Researcher: The target is a bacterial cupin domain-containing protein: MAIDWKREDSPKDGASALTEDTPSRPFVFDVSEIPGRTNIEILGDTEETAPLLEVLGRDLVTRTLVQTPTLCVYHETAAPGARVAPHRHGTHQVMYVLRGALFFGAKRVGPGMGYFTPDKPYSWRAGEAGAEWIEIHSGLAGIFTDPGGA

The starting design is a 67-residue minibinder: EVVAFLIPGKSLKQLVEIAKRELARARRELERLERSGASKEALKEARREVSDWERILAFVERLARKQ

The two are predicted to dock like this:
């Protein structure tokens, strides 16, 4: 199999290209060049979105590194003491901590440690220094707060 | 119950189109598994994926209507 390193002509709307099709060529990303967005910036703070902000936390900052129908990778930061309510995403998911700590119940997850869920509901809180992690999903993720069995 | 679908930098119209495409893909996979006599567990997972995308589409369509 020959690998073609030439860049294909495609729409230059990065968000559109990342979410509609798998990128056709390899690429390098740099977190320092990707703008972060809070859940408030993504959703707005409206009657419709307020319950979502309570589930997801208002202070989470997300940077999209890779986003395809079968693989999504995000860089996440959470402020000290931030937390999210129980939820699931419809995907298998890994969270790999780079700095600070996340707590899943009583379990502390610090740098070099991670958490996996096979689309089972989970919640977390950030430690007193906040947290920074890589989040990986097996596809495009939703947010679901089903009470179970749905 | 809370359902959401968020992709930074996408308009609501783009999110609706993405959700429609993903739902169509999930439905085709379910049909394929049904025709092939797939296991009970594979069918359950495929049906859940269709249901999840149906709920996502309803959410983004509702938000787009309010624009």
């Amino acid at each position: 199999m020959a690998i073609d390193w030439k860049r294909e002509d495609s729409p230059k709307d990065g968000a559109s290209a990342l979410t509609e099709d798998t990128p056709s060529r390899p690429f390098v990303f740099d977190v320092s060049e990707i703008p972060g967005r809070t859940n408030i910036e993504i959703l707005g703070d409206t009657e419709e979105t307020a319950p979502l902000l309570e589930v997801l936390g208002r202070d989470l900052v997300t940077r999209t590194l890779v986003q395809t129908p079968t693989l999504c990778v995000y860089h996440e930061t959470a402020a000290p003491g931030a937390r999210v309510a129980p939820h699931r995403h419809g995907t298998h998911q890994v969270m790999y901590v780079l700095r600070g700590a996340l707590f899943f119940g009583a379990k502390r997850v610090g740098p070099g440690m991670g958490y996996f869920t096979p689309d089972k509901p989970y919640s977390w809180r950030a430690g007193e220094a906040g947290a920074e992690w890589i989040e990986i999903h097996s596809g495009l993720a939703g947010i679901f707060t089903d009470p179970g069995g749905a | 119950e809370v359902v959401a679908f968020l992709i930074p930098g996408k308009s609501l119209k783009q999110l609706v189109e993405i959700a429609k495409r993903e739902l169509a893909r999930a439905r085709r996979e379910l049909e394929r598994l049904e025709r092939s006599g797939a296991s009970k567990e594979a069918l359950k997972e495929a049906r859940r994926e269709v249901s999840d995308w149906e709920r996502i589409l309803a959410f983004v369509e509702r938000l787009a209507r309010k624009q």

How does it sit?

Modeller: Its N-terminal segment pairs with a target strand, with backbone hydrogen bonds to target Ile143 and Thr145. Its two helices cover target Leu140 and Phe144, with salt bridges nearby. All structures and outcomes here are computed, not measured, and real binding may differ.

Researcher: Binder Arg55, in the second helix, rests on target Phe144 and pairs with Asp146, near Arg88. Would Arg55Leu be preferred over the parent, the best design so far?

Modeller: No, the parent is predicted to bind far better. The variant has no reliable placement. Leucine could cover a ring, but cannot form the salt bridge, which probably matters.

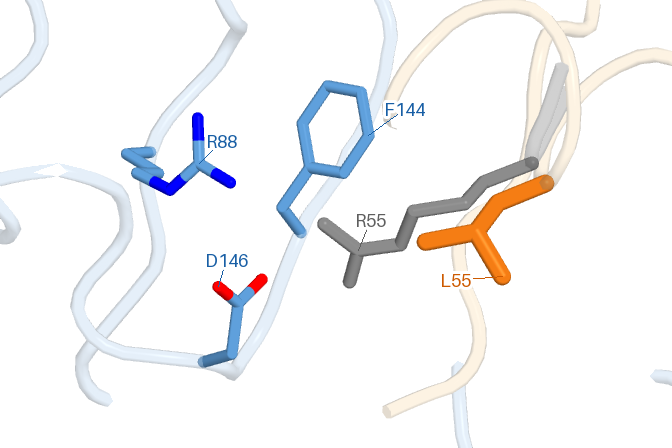
Arg55Leu near target Arg88, Phe144 and Asp146, with the old side chain gray, the new one orange and target residues blue. Dashes in these pictures mark polar contacts in a single prediction; some don't hold up in repeat predictions, and the text doesn't count them.

Researcher: Binder Ala4, in the strand, sits against target Leu52 and Ile143, Ile18 grazes target Leu140, and Arg62 pairs with target Glu48. Could Ala4Asp, Ile18Leu and Arg62Ser boost predicted binding?

Modeller: No, they likely reduce it sharply, and no clear pose emerges. Burying aspartate among hydrophobic residues is a plausible cause, though the replacements aren't separated.

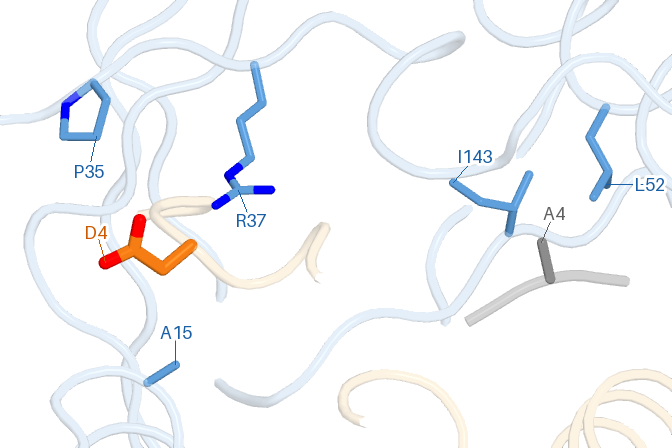
Ala4Asp, overlaid on the parent's pose, near target Leu52 and Ile143.

Researcher: Binder Lys10, in a loop, has no steady partner, while first-helix Ile18 skims target Leu140 and Glu22 rests on it. Hypothetically, would Lys10Tyr, Ile18Ser and Glu22Phe make binding worse or better?

Modeller: Far worse, by prediction, with the placement uncertain. Serine might loosen the helix, or phenylalanine crowd target Leu140.

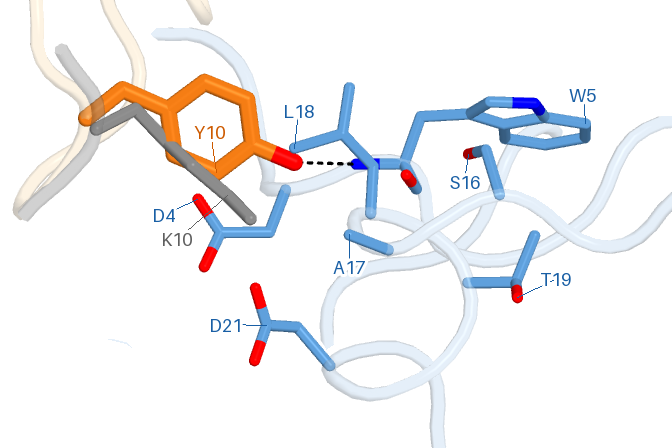
Lys10Tyr near target Leu18, Thr19 and Asp21.

Researcher: Besides Ala4 in its hydrophobic niche, binder Arg21 brushes target Thr19 to Asp21, and Ile56 contacts target Phe144. With Ala4Glu, Arg21Gln and Ile56Tyr, would the complex be more or less stable?

Modeller: Much less stable, the model expects, and it finds no dependable pose. A buried charge is again suspect, but so is the bulky tyrosine.

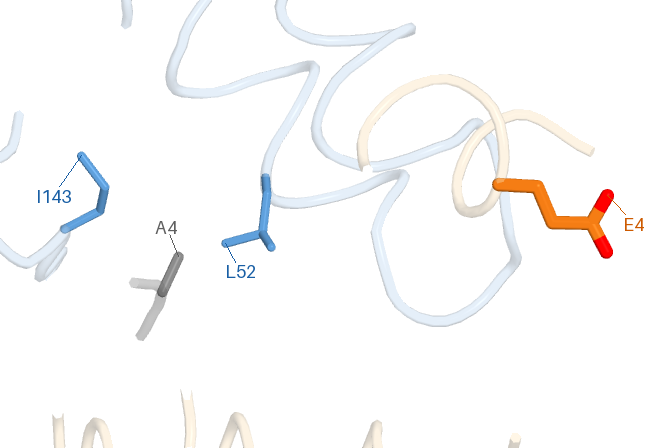
Ala4Glu, overlaid on the parent's pose, beside target Leu52 and Ile143.

Researcher: Is predicted binding worse or better with Lys10Leu alone, at that partnerless loop position?

Modeller: Worse. Leucine only grazes target Leu18. The contacts don't explain the drop, though a positive charge may suit the neighbourhood of target Asp21.

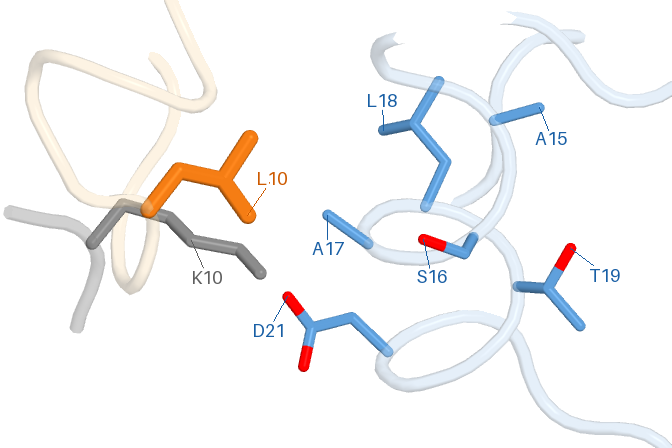
Lys10Leu near target Leu18, Thr19 and Asp21.

Researcher: Explain briefly how Ala4Val, against target Leu52 and Ile143, changes predicted binding.

Modeller: It erodes it. Valine keeps both contacts and the backbone hydrogen bond to target Ile143. Since valine generally suits strands, I suspect a lack of room.

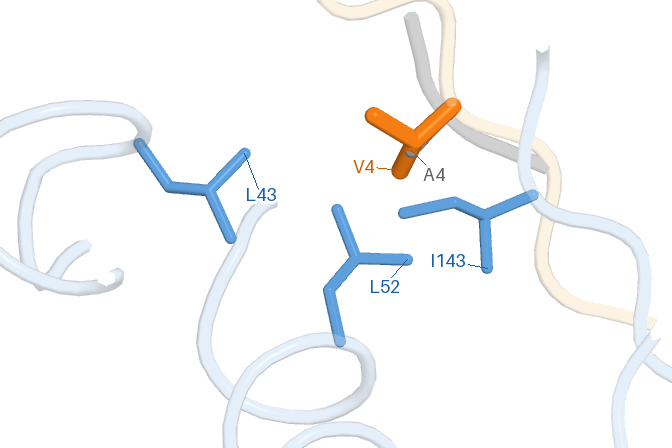
Ala4Val among target Leu43, Leu52 and Ile143.

Researcher: Binder Arg62, in the second helix, forms that salt bridge with target Glu48. Would Arg62Gly be preferred over the parent?

Modeller: No, the parent is expected to bind better. Glycine makes no lasting contact, the pose shifts, and binder Val2 loses its backbone pairing with target Thr145. A more flexible helix may matter as much as the missing charge.

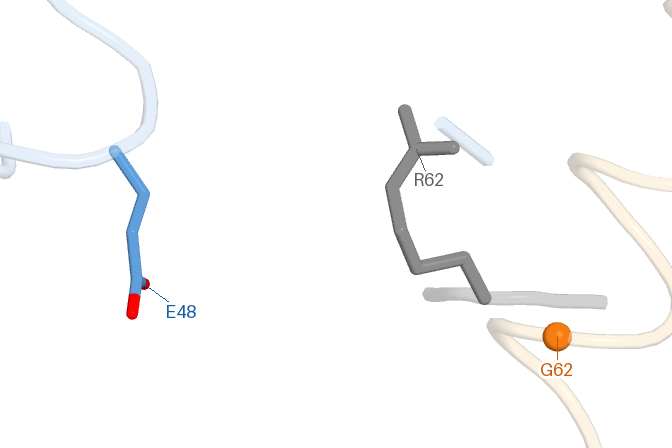
Arg62Gly opposite target Glu48.

Researcher: In the binder's strand, Val3 touches target Phe144, and Phe5 touches target Leu140 and Ala141. Its Arg25 has no regular partner. Could Val3Leu, Phe5Tyr and Arg25Met boost predicted binding?

Modeller: No, they likely reduce it greatly, leaving no convincing pose. Larger side chains may disturb the strand's fit, but no single replacement can be blamed.

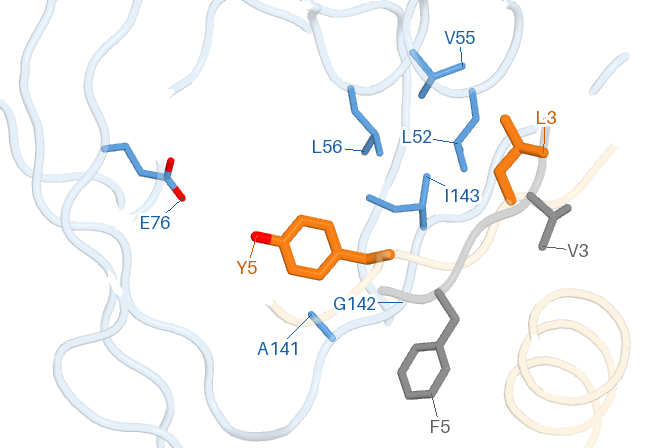
Val3Leu and Phe5Tyr near target Leu52 and Ala141 to Ile143.

Researcher: Binder Val2 contacts target Leu52 and hydrogen-bonds to Thr145 through its backbone, while Lys10 and Ile18 offer little contact. Hypothetically, would Val2Gln, Lys10Pro and Ile18Leu make binding worse or better?

Modeller: Much worse in the model, which cannot place the binder reliably. Glutamine may suit the hydrophobic patch poorly, or proline may distort the loop.

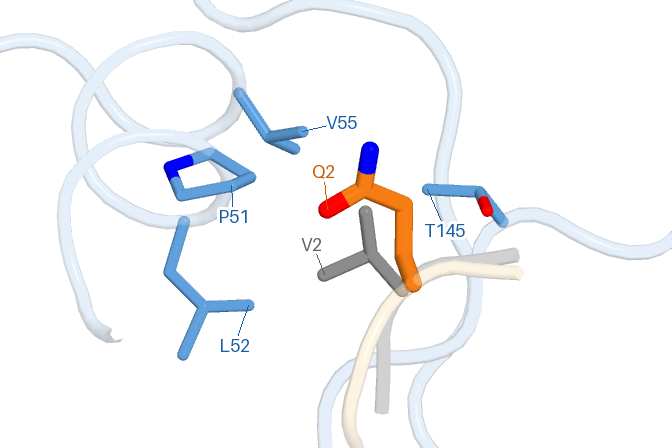
Val2Gln near target Pro51, Leu52, Val55 and Thr145.

Researcher: Binder Asp52, in the second helix, pairs with target Arg88 and touches Phe144, near Asp119. With Asp52Gly, would the complex be more or less stable?

Modeller: Far less stable, by prediction, with no settled pose. Glycine removes both the salt bridge and the packing, and probably weakens the helix.

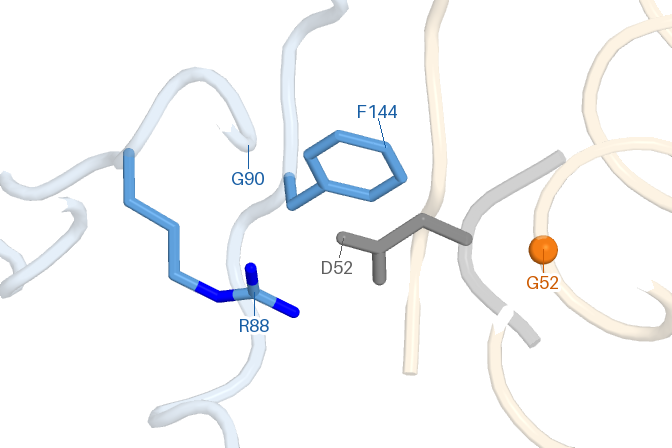
Asp52Gly near target Arg88, Gly90 and Phe144.

Researcher: Binder Ile7, in the loop after the strand, lies against target Gln67 and Leu140. Is predicted binding worse or better with Ile7Ala?

Modeller: Better, so this becomes the parent. Alanine just brushes target Gln67, but binder Leu6 now reaches target Ile143. A smaller side chain may let the loop settle. Binder Arg62 loses its salt bridge, so that pairing seems dispensable.

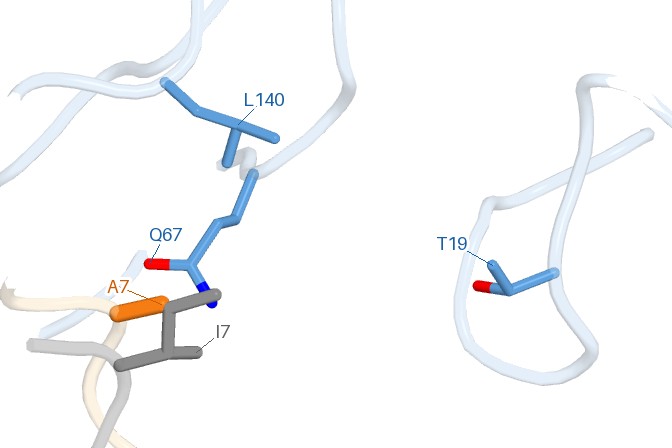
Ile7Ala near target Thr19, Gln67 and Leu140.

Researcher: That alanine has only light contact with target Gln67. How does Ala7Ser change predicted binding?

Modeller: It erodes it. Serine also skims target Gln67, with no hydrogen bond to offset its polarity. Binder Arg62 regains its salt bridge, but Lys10 loses one the parent makes with target Asp21, which may contribute.

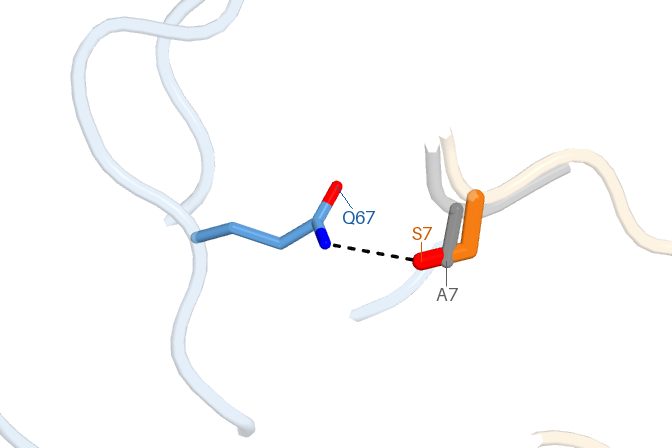
Ala7Ser beside target Gln67.

Researcher: In the parent, binder Pro8 nestles against target Ile42 and Tyr74, its backbone hydrogen-bonded to Gln67. Would Pro8Glu be preferred?

Modeller: No, the parent is predicted to bind far better, and the variant's position is unresolved. Proline probably stiffens the loop and suits a hydrophobic surface where a charge is costly.

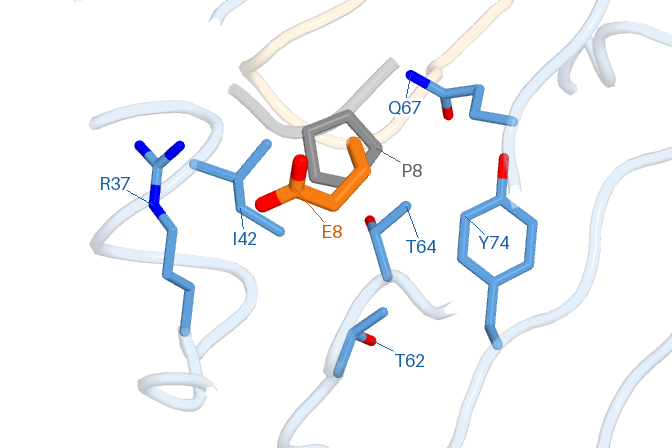
Pro8Glu near target Ile42, Gln67 and Tyr74.

Researcher: Binder Leu6, just past the strand, touches target Leu43 and Ile143. Could Leu6Tyr boost predicted binding?

Modeller: No, it likely stays level, so leucine remains. Tyrosine contacts target Ile42, Tyr74 and Ile143, and hydrogen-bonds to Thr62 and, through its backbone, Ala141. Losing target Leu43 and burying a hydroxyl may cancel those gains.

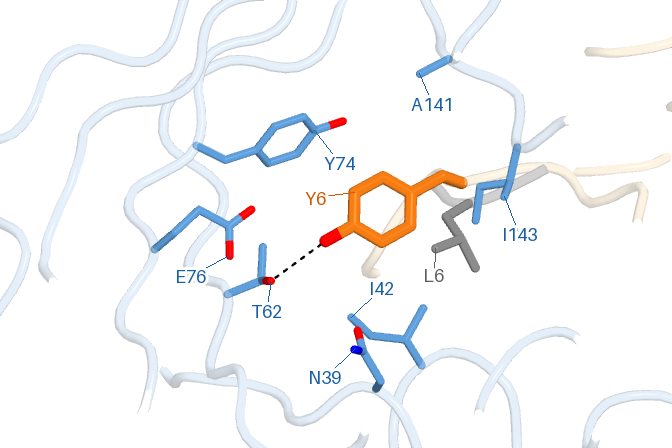
Leu6Tyr among target Ile42, Thr62, Tyr74, Ala141 and Ile143.

Researcher: Hypothetically, would Leu6Trp, at the same spot against target Leu43 and Ile143, make binding worse or better?

Modeller: Better, by prediction, and it is carried forward. Tryptophan keeps both contacts, adds target Ile42 and Leu56, and pairs its backbone with Ala141. Tyrosine makes that backbone bond too, so fuller hydrophobic packing is the likelier advantage.

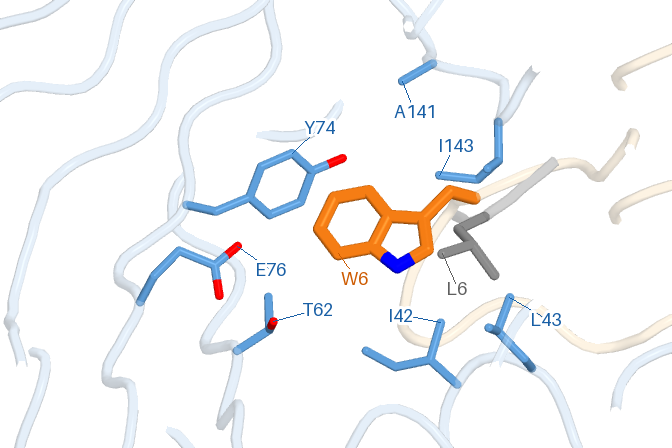
Leu6Trp among target Ile42, Leu43, Ala141 and Ile143.

Researcher: Binder Glu1 lies near the like-charged target Asp146, Val2 now touches target Pro51, Leu52 and Thr145, and Leu15 has no steady partner. With Glu1Asn, Val2Leu and Leu15Gln, would the complex be more or less stable?

Modeller: More stable in the model, so all three join the parent. Asparagine rests on target Asp146 without repulsion, leucine keeps valine's contacts, and glutamine stays off the interface. Charge relief is plausible, but their contributions can't be separated.

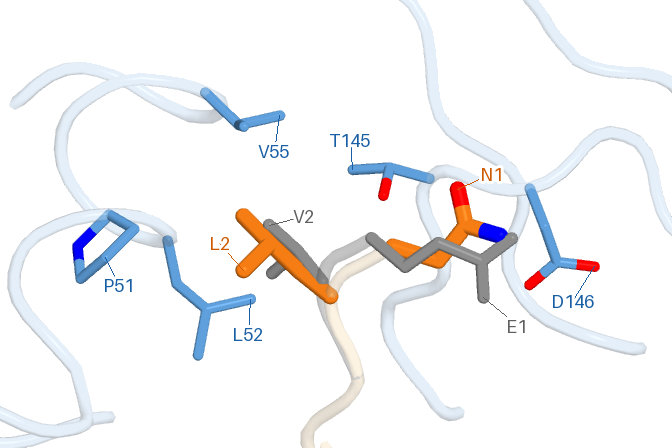
Glu1Asn and Val2Leu near target Pro51, Leu52, Thr145 and Asp146.

Researcher: Binder Phe5 covers target Leu140, Asp52 pairs with target Arg88, and Ile56 contacts target Phe144. Is predicted binding worse or better with Phe5Tyr, Asp52Asn and Ile56Ala?

Modeller: Far worse. Tyrosine moves to target Tyr74, and asparagine hydrogen-bonds to target Arg88 and Asp119 in place of the salt bridge. Binder Ala56 and Arg55 both lack contact with target Phe144, and Trp6 loses target Leu56. The combination probably loosens the hydrophobic interface.

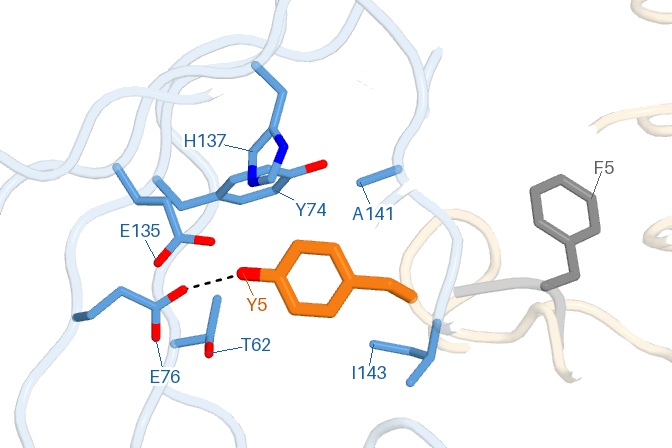
Phe5Tyr, with the parent overlaid on the new pose, near target Tyr74, Ala141 and Ile143.

Researcher: Binder Trp6 fills the pocket by target Leu43 and Ile143, Ala7 brushes target Gln67, and Ile56 touches target Phe144. How do Trp6Tyr, Ala7Asn and Ile56Phe change predicted binding?

Modeller: They erode it severely, and no trustworthy pose remains. Earlier rounds favor tryptophan over tyrosine and alanine over a polar neighbour, and phenylalanine may add crowding, but the shares are unknown.

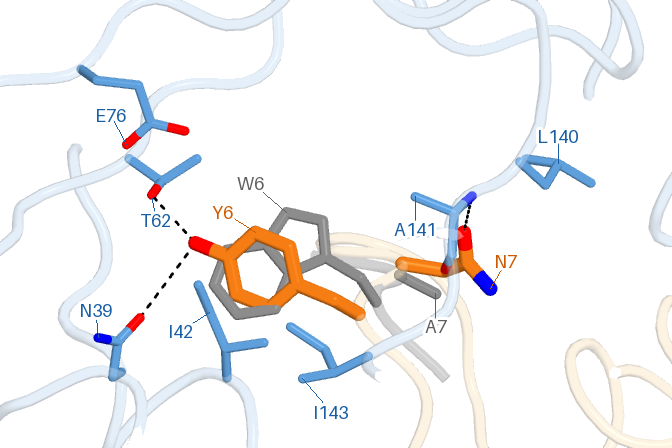
Trp6Tyr and Ala7Asn near target Ile42, Thr62, Leu140 and Ile143.

Researcher: Binder Ala4 still sits against target Leu52 and Ile143. Would Ala4Ile be preferred over the parent?

Modeller: No, the parent is predicted to bind far better. Isoleucine keeps those contacts and the backbone bond, and even reaches target Leu43. As with valine, the likely problem is bulk in a tight space.

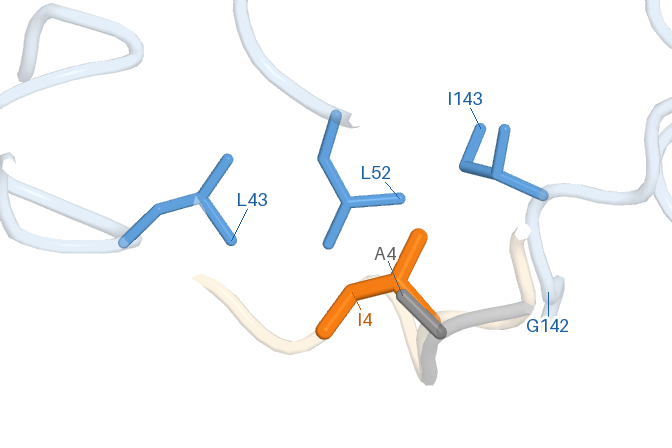
Ala4Ile among target Leu43, Leu52, Gly142 and Ile143.

Researcher: Which design comes out best overall?

Modeller: The one carrying Glu1Asn, Val2Leu, Leu6Trp, Ile7Ala and Leu15Gln. It is predicted to bind far better than the start, with a confidently modelled interface: NLVAFWAPGKSLKQQVEIAKRELARARRELERLERSGASKEALKEARREVSDWERILAFVERLARKQ

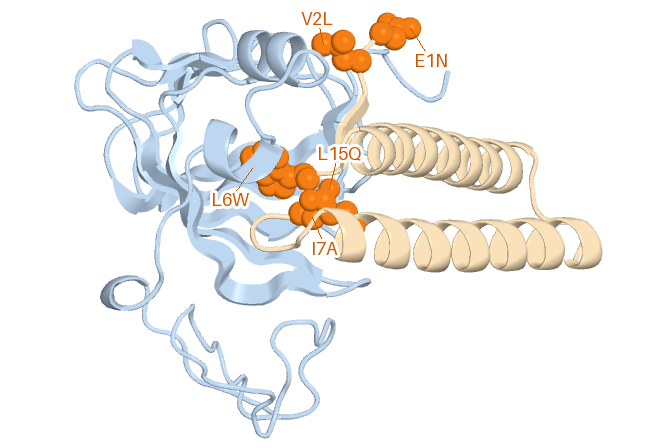
The final complex, with the target pale blue, the binder pale orange and side chains that differ from the start as orange spheres.

Researcher: What does this target want from a binder?

Modeller: The predictions favor backbone pairing with target Ala141, Ile143 and Thr145, with side chains sized to each site. On the binder, that means tiny Ala4, large hydrophobic Trp6, small nonpolar Ala7 and rigid Pro8. Binder Asp52 and Arg55 supply charges opposite target Arg88 and Asp146, and Lys10 is best kept near target Asp21.

Less directly, they support a neutral residue at binder position 1 and hydrophobic ones at 2, 3, 5 and 56, against target Leu52, Leu140 and Phe144. They disfavor bulk at binder position 4 and probably charge there too, along with serine at 7, glutamate at 8, and glycine at 52 or 62 in the helix.